A tyrosine on one helix marks the centre of this site on an Abi family protein from Enterobacterales, with leucines and charged loops nearby. The binder is a 122-residue nanobody. All structures and binding effects here are computed, and none is measured.

Target: MPTTLYSKPYRTPADLINDLKSKKLEFLDEAEAENTLSQISYYHFKIYLHPLLDPASPGGKHYRKDEYFEYGVELYRFDEKLRVLLFGVIARRLC

Starting binder: QVQLVESGGGLVQAGGSLRLSCAASGSISSLFAMGWYRQAPGKQRELVAVIANTGTTKYADSVEGRSTISSDNAKNTVYLQLSSLKPEDTAVYYCNAKFNFFERKGPDYGYWGQGTQVTVSS

This is the structural model for those sequences.
């Protein structure tokens, strides 16, 4: 007897962008956003979108007016640079 | 602080063209983007076009194909060329400057110009 298991489809970067747009997030450059999401795990990246959420929205799941995906990229890049700097300092002191 | 000076608005016949200018001055090194918004009587302010400091542009659907946003970085000036103007394009047009995330004061604290009236007669 064949059994069909329900499974959620894998979300492509384009699907993720459409989902974020449905939550009112703006994009300056969707092609570059797609490239970013193909290179960085969305599970980890979405943390950098959290500061852009409107806590007054239904469930706190929609973005404030005039919030941009590229602000999340800015936060991601800043945090990435900070981690590299801190690892370099720690490595020197352990030597 | 940033100052935005808009110009180029006026009265124009339907089908005509208009070029809006927005000159930015002051502490402009941290601008993320500049853009144009418009507000018609009785309506909410809406995006028209945005140009990022990278040169990437974005347009509202209502003006795509008949508008061009561009910048002159040497003059710190952003232009909006509107063509094939329709009476529904009548509005006050506002220039807006957006700072990078770390220098903004929340999403509602962008810098805005005083607005320039565009009136399209039929």
């Amino acid at each position: 007897m064949p059994t069909t298991l329900y499974s959620k489809p894998y979300r492509t970067p384009a699907d993720l962008i459409n989902d974020l747009k449905s939550k009112k997030l703006e994009f300056l450059d969707e092609a570059e956003a797609e490239n970013t999401l193909s290179q960085i795990s969305y599970y980890h990246f979405k943390i950098y979108l959290h500061p852009l959420l409107d806590p007054a929205s239904p469930g706190g799941k929609h973005y404030r007016k005039d919030e941009y995906f590229e602000y999340g990229v800015e936060l991601y890049r800043f945090d990435e640079k900070l981690r590299v700097l801190l690892f370099g300092v720690i490595a020197r002191r352990l030597c | 602080q940033v100052q935005l000076v808009e110009s180029g608005g006026g009265l124009v016949q339907a089908g005509g063209s208009l070029r809006l200018s927005c000159a930015a001055s002051g502490s402009i090194s941290s601008l993320f983007a500049m853009g144009w918004y418009r507000q018609a009587p009785g309506k909410q302010r809406e995006l028209v076009a945005v140009i990022a400091n990278t040169g990437t542009t974005k347009y509202a659907d209502s003006v795509e194909g008949r508008s061009t946003i561009s910048s002159d970085n040497a003059k710190n000036t952003v232009y909006l060329q509107l063509s094939s103007l329709k009476p529904e394009d009548t509005a006050v047009y506002y220039c807006n400057a957006k700072f990078n995330f770390f220098e903004r004061k929340g999403p509602d604290y962008g810098y805005w110009g005083q607005g320039t009236q565009v009136t399209v007669s039929s």

Residues are numbered sequentially along each chain, without an antibody numbering scheme. The central tyrosine is target Y71. Each variant changes the best binder so far, called the parent.

## Variant 1: R104L

Problem: Binder R104, in CDR3, forms a salt bridge with target E67, rests on Y71 and lies near the like-charged R64. What would you anticipate from R104L?

Solution: A large decline in predicted binding, with no reliable pose. Leucine removes the repulsion but also the salt bridge, which probably matters more.

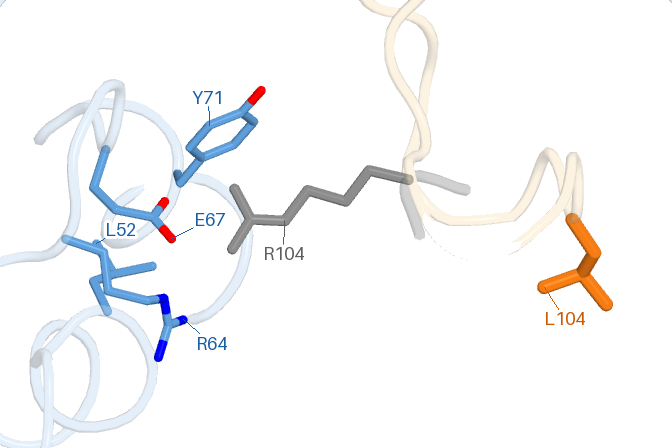
R104L laid onto the parent's pose near target R64, E67 and Y71, with the old side chain gray, the new one orange and target residues blue. The close-ups each come from a single predicted structure, whose polar contacts are dashed; the text follows the consensus of the predictions, so the two can differ.

## Variant 2: R104V

Problem: Is R104V, which puts a small branched residue in place of that same E67 partner, predicted to bind more tightly than the parent?

Solution: No, modelled binding is weaker and the pose uncertain. Like leucine, valine lacks arginine's charge and reach.

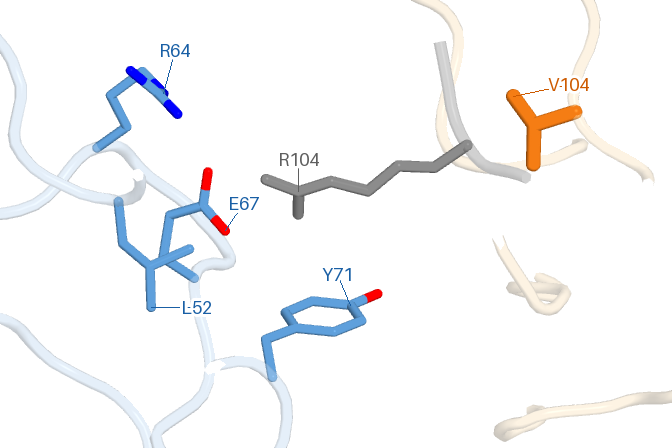
R104V laid onto the parent's pose near target R64, E67 and Y71.

## Variant 3: F32L

Problem: Binder F32, in CDR1, nestles against target L28, Y68, E70 and Y71. Would skipping F32L mean missing a better predicted binder?

Solution: No, predicted binding declines. L32 keeps only Y71. Binder A33 picks up target L28 as V50 loses it, and hydrogen bonds to target F27 and Y71 disappear. Leucine seems too small to replace the ring.

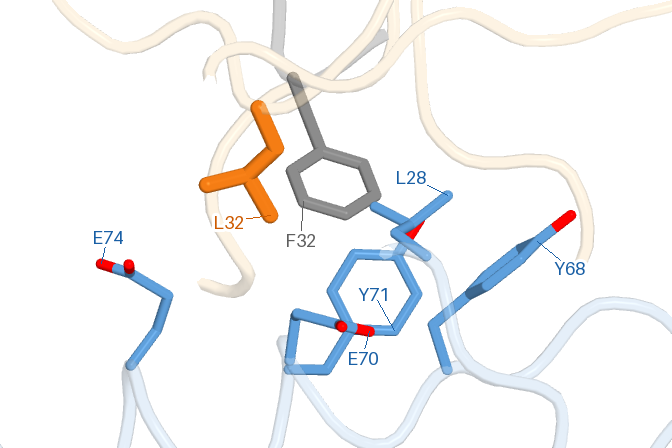
F32L beside target L28, Y68, E70 and Y71.

## Variant 4: F99V

Problem: Binder F99, in CDR3, hydrogen-bonds to target Y71 through its backbone. Would you expect F99V to help engagement?

Solution: No, predicted engagement is about the same. The bond survives, since it needs no ring, though binder F102 loses its packing against target E74.

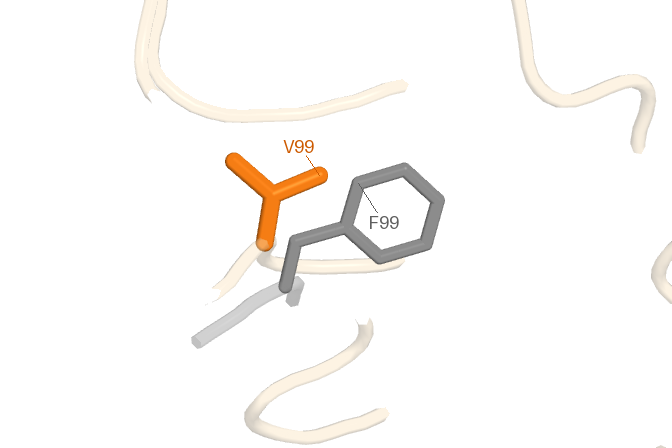
F99V, with no target residue close enough to draw.

## Variant 5: F32K

Problem: F32K puts a charge where the binder's ring meets target L28, Y68, E70 and Y71. Is predicted affinity enhanced?

Solution: No, it is diminished, and no dependable pose emerges. Lysine might pair with E70, but probably cannot replace a broad aromatic face.

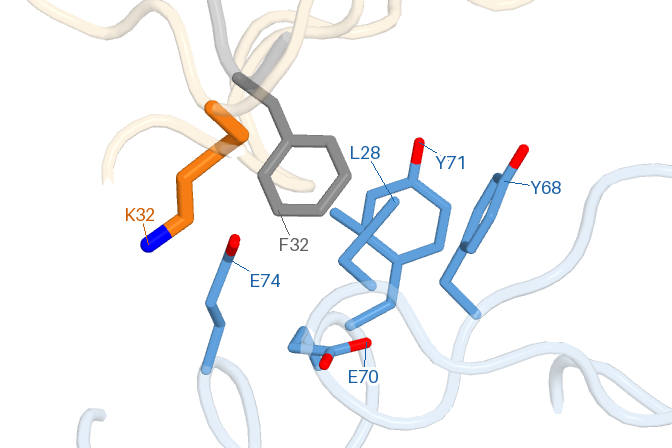
F32K beside target L28, Y68, E70 and Y71.

## Variant 6: F32I, T56S, T57V, K98E

Problem: Besides F32, this variant alters binder T56 and T57 in CDR2 and K98 in CDR3. T56 hydrogen-bonds to target D29, T57 grazes L28, and K98 lies against Y68. Is predicted binding lower or higher after F32I, T56S, T57V and K98E?

Solution: Much lower, without a credible pose. Losing the ring and adding an acid near an acidic surface may both hurt, but the changes cannot be separated.

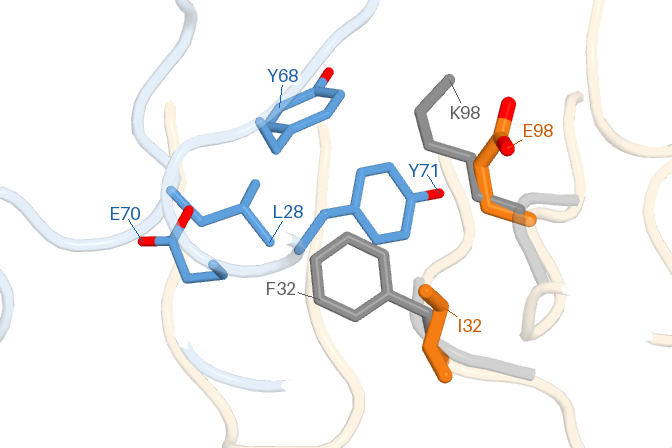
F32I and K98E laid onto the parent's pose near target L28, Y68, E70 and Y71.

## Variant 7: P107G

Problem: Binder P107, in CDR3, only brushes target R64 and E67. What would you anticipate from P107G?

Solution: A predicted improvement, making this the new parent. G107 has no lasting target contact, and binder F102 stops packing against target E74, so contacts do not explain the gain. Glycine may let the loop settle more comfortably.

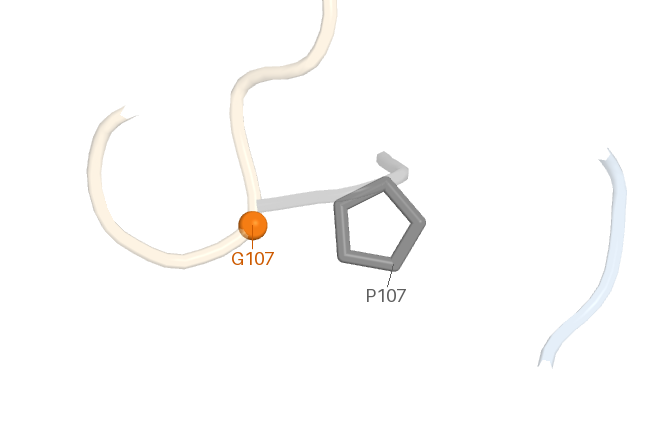
P107G, with the old binder laid onto the new pose and no target residue close enough to draw.

## Variant 8: F99R

Problem: Binder F99 still meets target Y71 through its backbone. Is F99R predicted to bind more tightly than the parent?

Solution: No, modelled binding is weaker. The backbone bond remains, leaving no visible cause. Perhaps a charged side chain suits the loop poorly here.

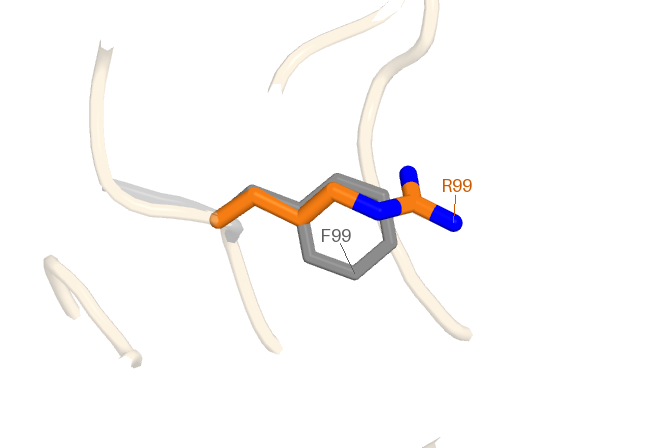
F99R, with no target residue close enough to draw.

## Variant 9: F32S, V50H, N100S, Y109H

Problem: Binder F32 and V50 (CDR2) both press on target L28. In CDR3, N100 skims target Y71 and E74, while Y109 hydrogen-bonds to R64. Would skipping F32S, V50H, N100S and Y109H together mean missing a better predicted binder?

Solution: No, predicted binding falls sharply. H50, H109, T54 and T56 gain hydrogen bonds to target L28, D66 and D29. However, S32 hardly reaches the target, binder K58 loses target E26 and F27, and binder R104 leaves target Y71. The new bonds apparently cannot compensate, though no single change can be blamed.

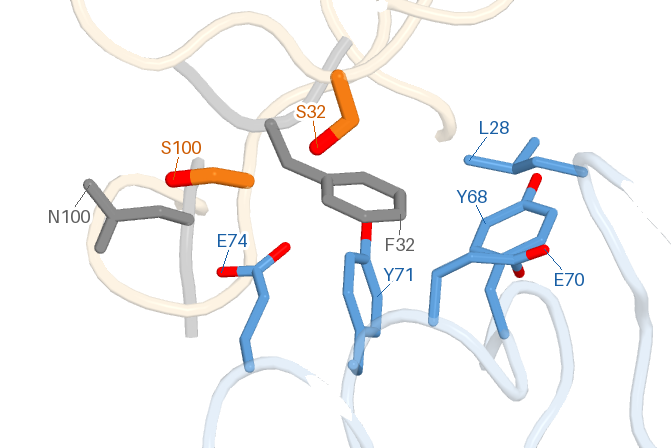
F32S and N100S near target L28, Y68, Y71 and E74.

## Variant 10: F99Q, N100D, F102L, R104N

Problem: In CDR3, F99 bonds to target Y71, N100 skims Y71 and E74, F102 covers L75 and F78, and R104 pairs with E67. Would you expect F99Q, N100D, F102L and R104N to help engagement?

Solution: No, they are predicted to hinder it severely, and the pose is unreliable. Losing R104 is a plausible contributor, given the single changes there, but it is not isolated here.

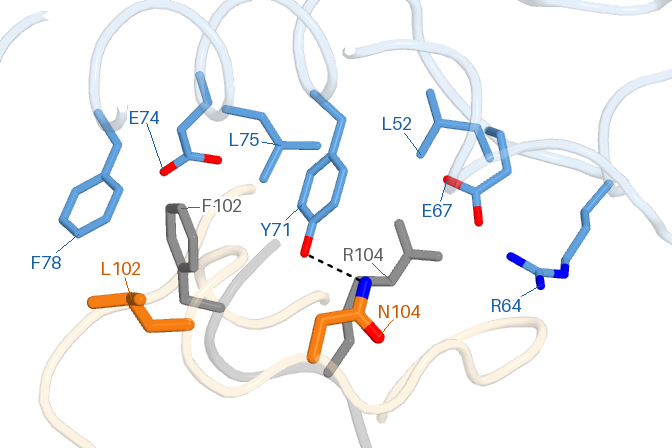
R104N and F102L near target E67, Y71, L75 and F78.

## Variant 11: F101K

Problem: Binder F101, in CDR3, sits among target P51, L52, Y71 and L75, and its backbone bonds to E74. Does F101K enhance predicted affinity?

Solution: No, it is greatly diminished, with no trustworthy pose. Burying a charge in this nonpolar patch is probably costly.

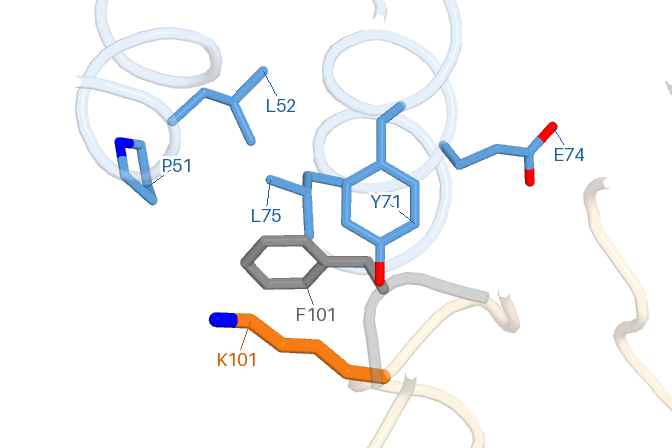
F101K among target P51, L52, Y71, E74 and L75.

## Variant 12: F99L

Problem: Is predicted binding lower or higher after F99L, at the residue whose backbone bonds to target Y71?

Solution: Higher, and F99L joins P107G in the parent. The bond persists, and binder framework residue Y37 gains a hydrogen bond to target D66. Valine, arginine and leucine all keep the backbone bond yet fare differently, which suggests an indirect effect on loop shape.

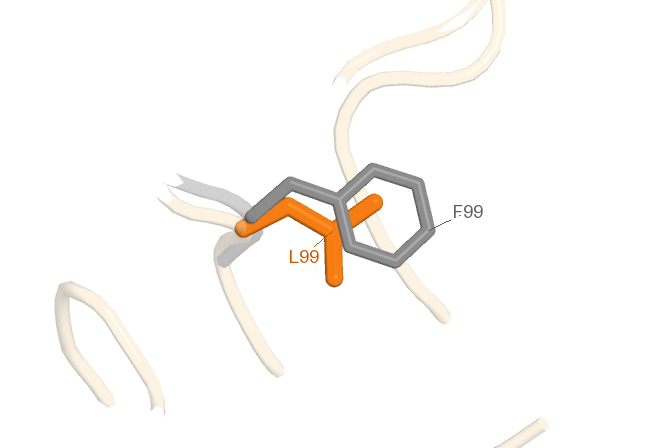
F99L, with no target residue close enough to draw.

## Variant 13: N100P, F102L, K105R, D108R

Problem: Binder N100 skims target Y71 and E74, and F102 covers L75 and F78. K105 and D108, also in CDR3, have no stable target contact. What would you anticipate from N100P, F102L, K105R and D108R?

Solution: A predicted improvement, and all four carry forward. L102 keeps the packing and adds a backbone bond to target E74. P100 still only skims, and neither new arginine makes steady contact. Binder R104 gains a hydrogen bond to target Y71, binder Y109 settles against target R64, and binder T56 shifts from target D29 to L28. A stiffer, more positive loop may suit this acidic site, but the credit belongs to the group.

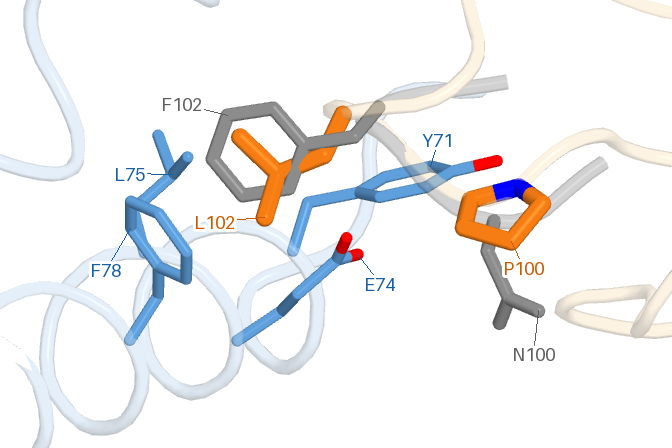
F102L and N100P near target Y71, E74, L75 and F78.

## Variant 14: K58R, K98W, L102V, Y109N

Problem: Binder K58, in CDR2, pairs with target E26, bonds to the F27 backbone and touches L28. Binder K98, L102 and Y109 lie against target Y68, L75 with F78, and R64 respectively. Do K58R, K98W, L102V and Y109N tighten predicted binding?

Solution: No, it is far weaker, with no convincing pose. Enlarging two side chains and shrinking two may spoil the fit, but their separate effects are unknown.

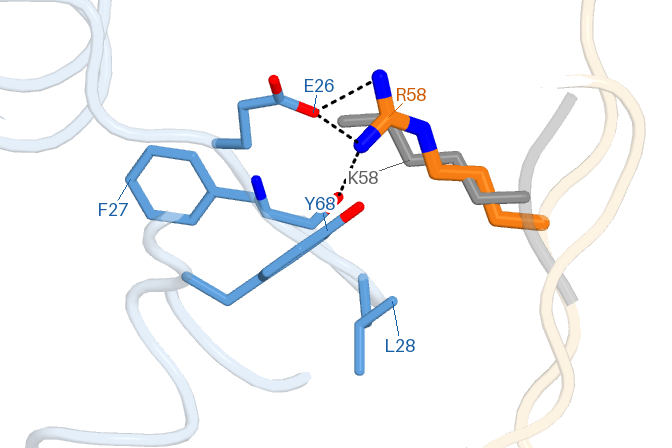
K58R beside target E26, F27, L28 and Y68.

## Variant 15: R104L

Problem: Binder R104 now hydrogen-bonds to target Y71 as well as resting on it and pairing with E67. Would skipping R104L on this parent mean missing a better predicted binder?

Solution: No, predicted binding drops steeply. L104 holds no lasting contact, and binder T56 loses target L28. Arginine's reach and charge appear to matter in the remodelled loop too.

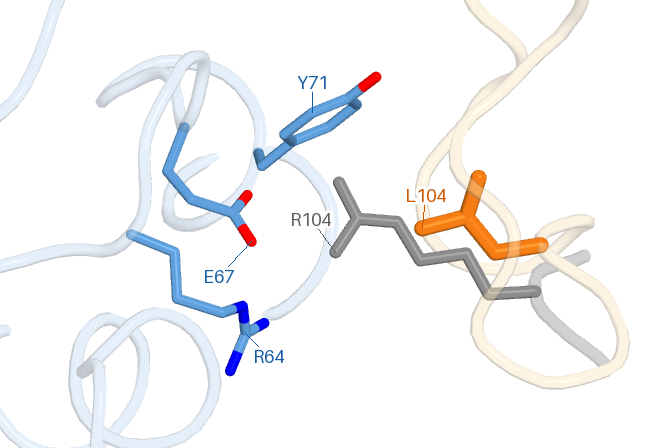
R104L near target R64, E67 and Y71.

## Variant 16: T57L, P100S, L102T, Y109L

Problem: Binder T57 grazes target L28, P100 skims Y71 and E74, L102 engages E74, L75 and F78, and Y109 holds R64. Would you expect T57L, P100S, L102T and Y109L to help engagement?

Solution: No, they are predicted to hinder it greatly. L57 still only grazes, and S100 gains a hydrogen bond to target E74. T102 keeps just target F78, and L109 loses target R64. Together these losses probably outweigh the new bond.

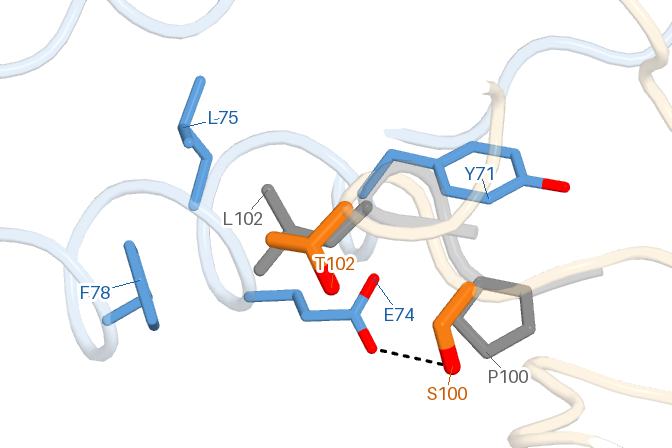
L102T and P100S near target Y71, E74, L75 and F78.

## What this target wants

The best design is variant 13, carrying F99L, N100P, F102L, K105R, P107G and D108R. It is predicted to bind far better than the start, with a confidently modelled interface.

Final binder: QVQLVESGGGLVQAGGSLRLSCAASGSISSLFAMGWYRQAPGKQRELVAVIANTGTTKYADSVEGRSTISSDNAKNTVYLQLSSLKPEDTAVYYCNAKLPFLERRGGRYGYWGQGTQVTVSS

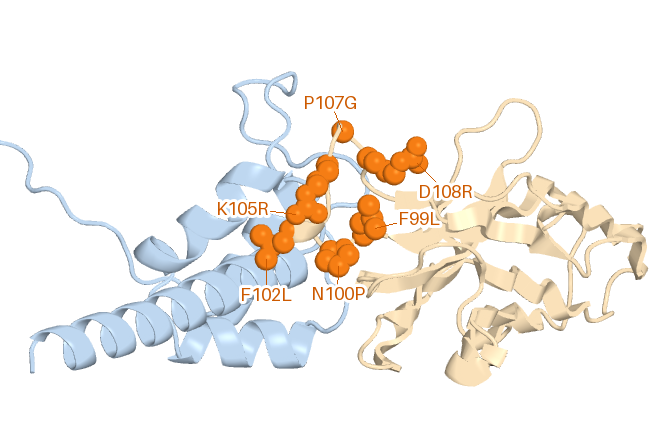
The final complex, with the target pale blue, the binder pale orange and side chains that differ from the start as orange spheres.

The predictions favor surrounding target Y71 with binder F32, F101 and R104. They favor an aromatic ring at 32, a large nonpolar side chain at 101, and arginine at 104 to reach target E67. Leucine at 102 covers target L75 and F78. Binder K58 and Y109 hold the edges at target E26 and R64, though neither is changed alone.

Within CDR3, the predictions favor leucine at 99 and glycine at 107, probably for loop shape. They disfavor lysine at 32 or 101, arginine at 99, short nonpolar residues at 104, and trading established packing for scattered hydrogen bonds.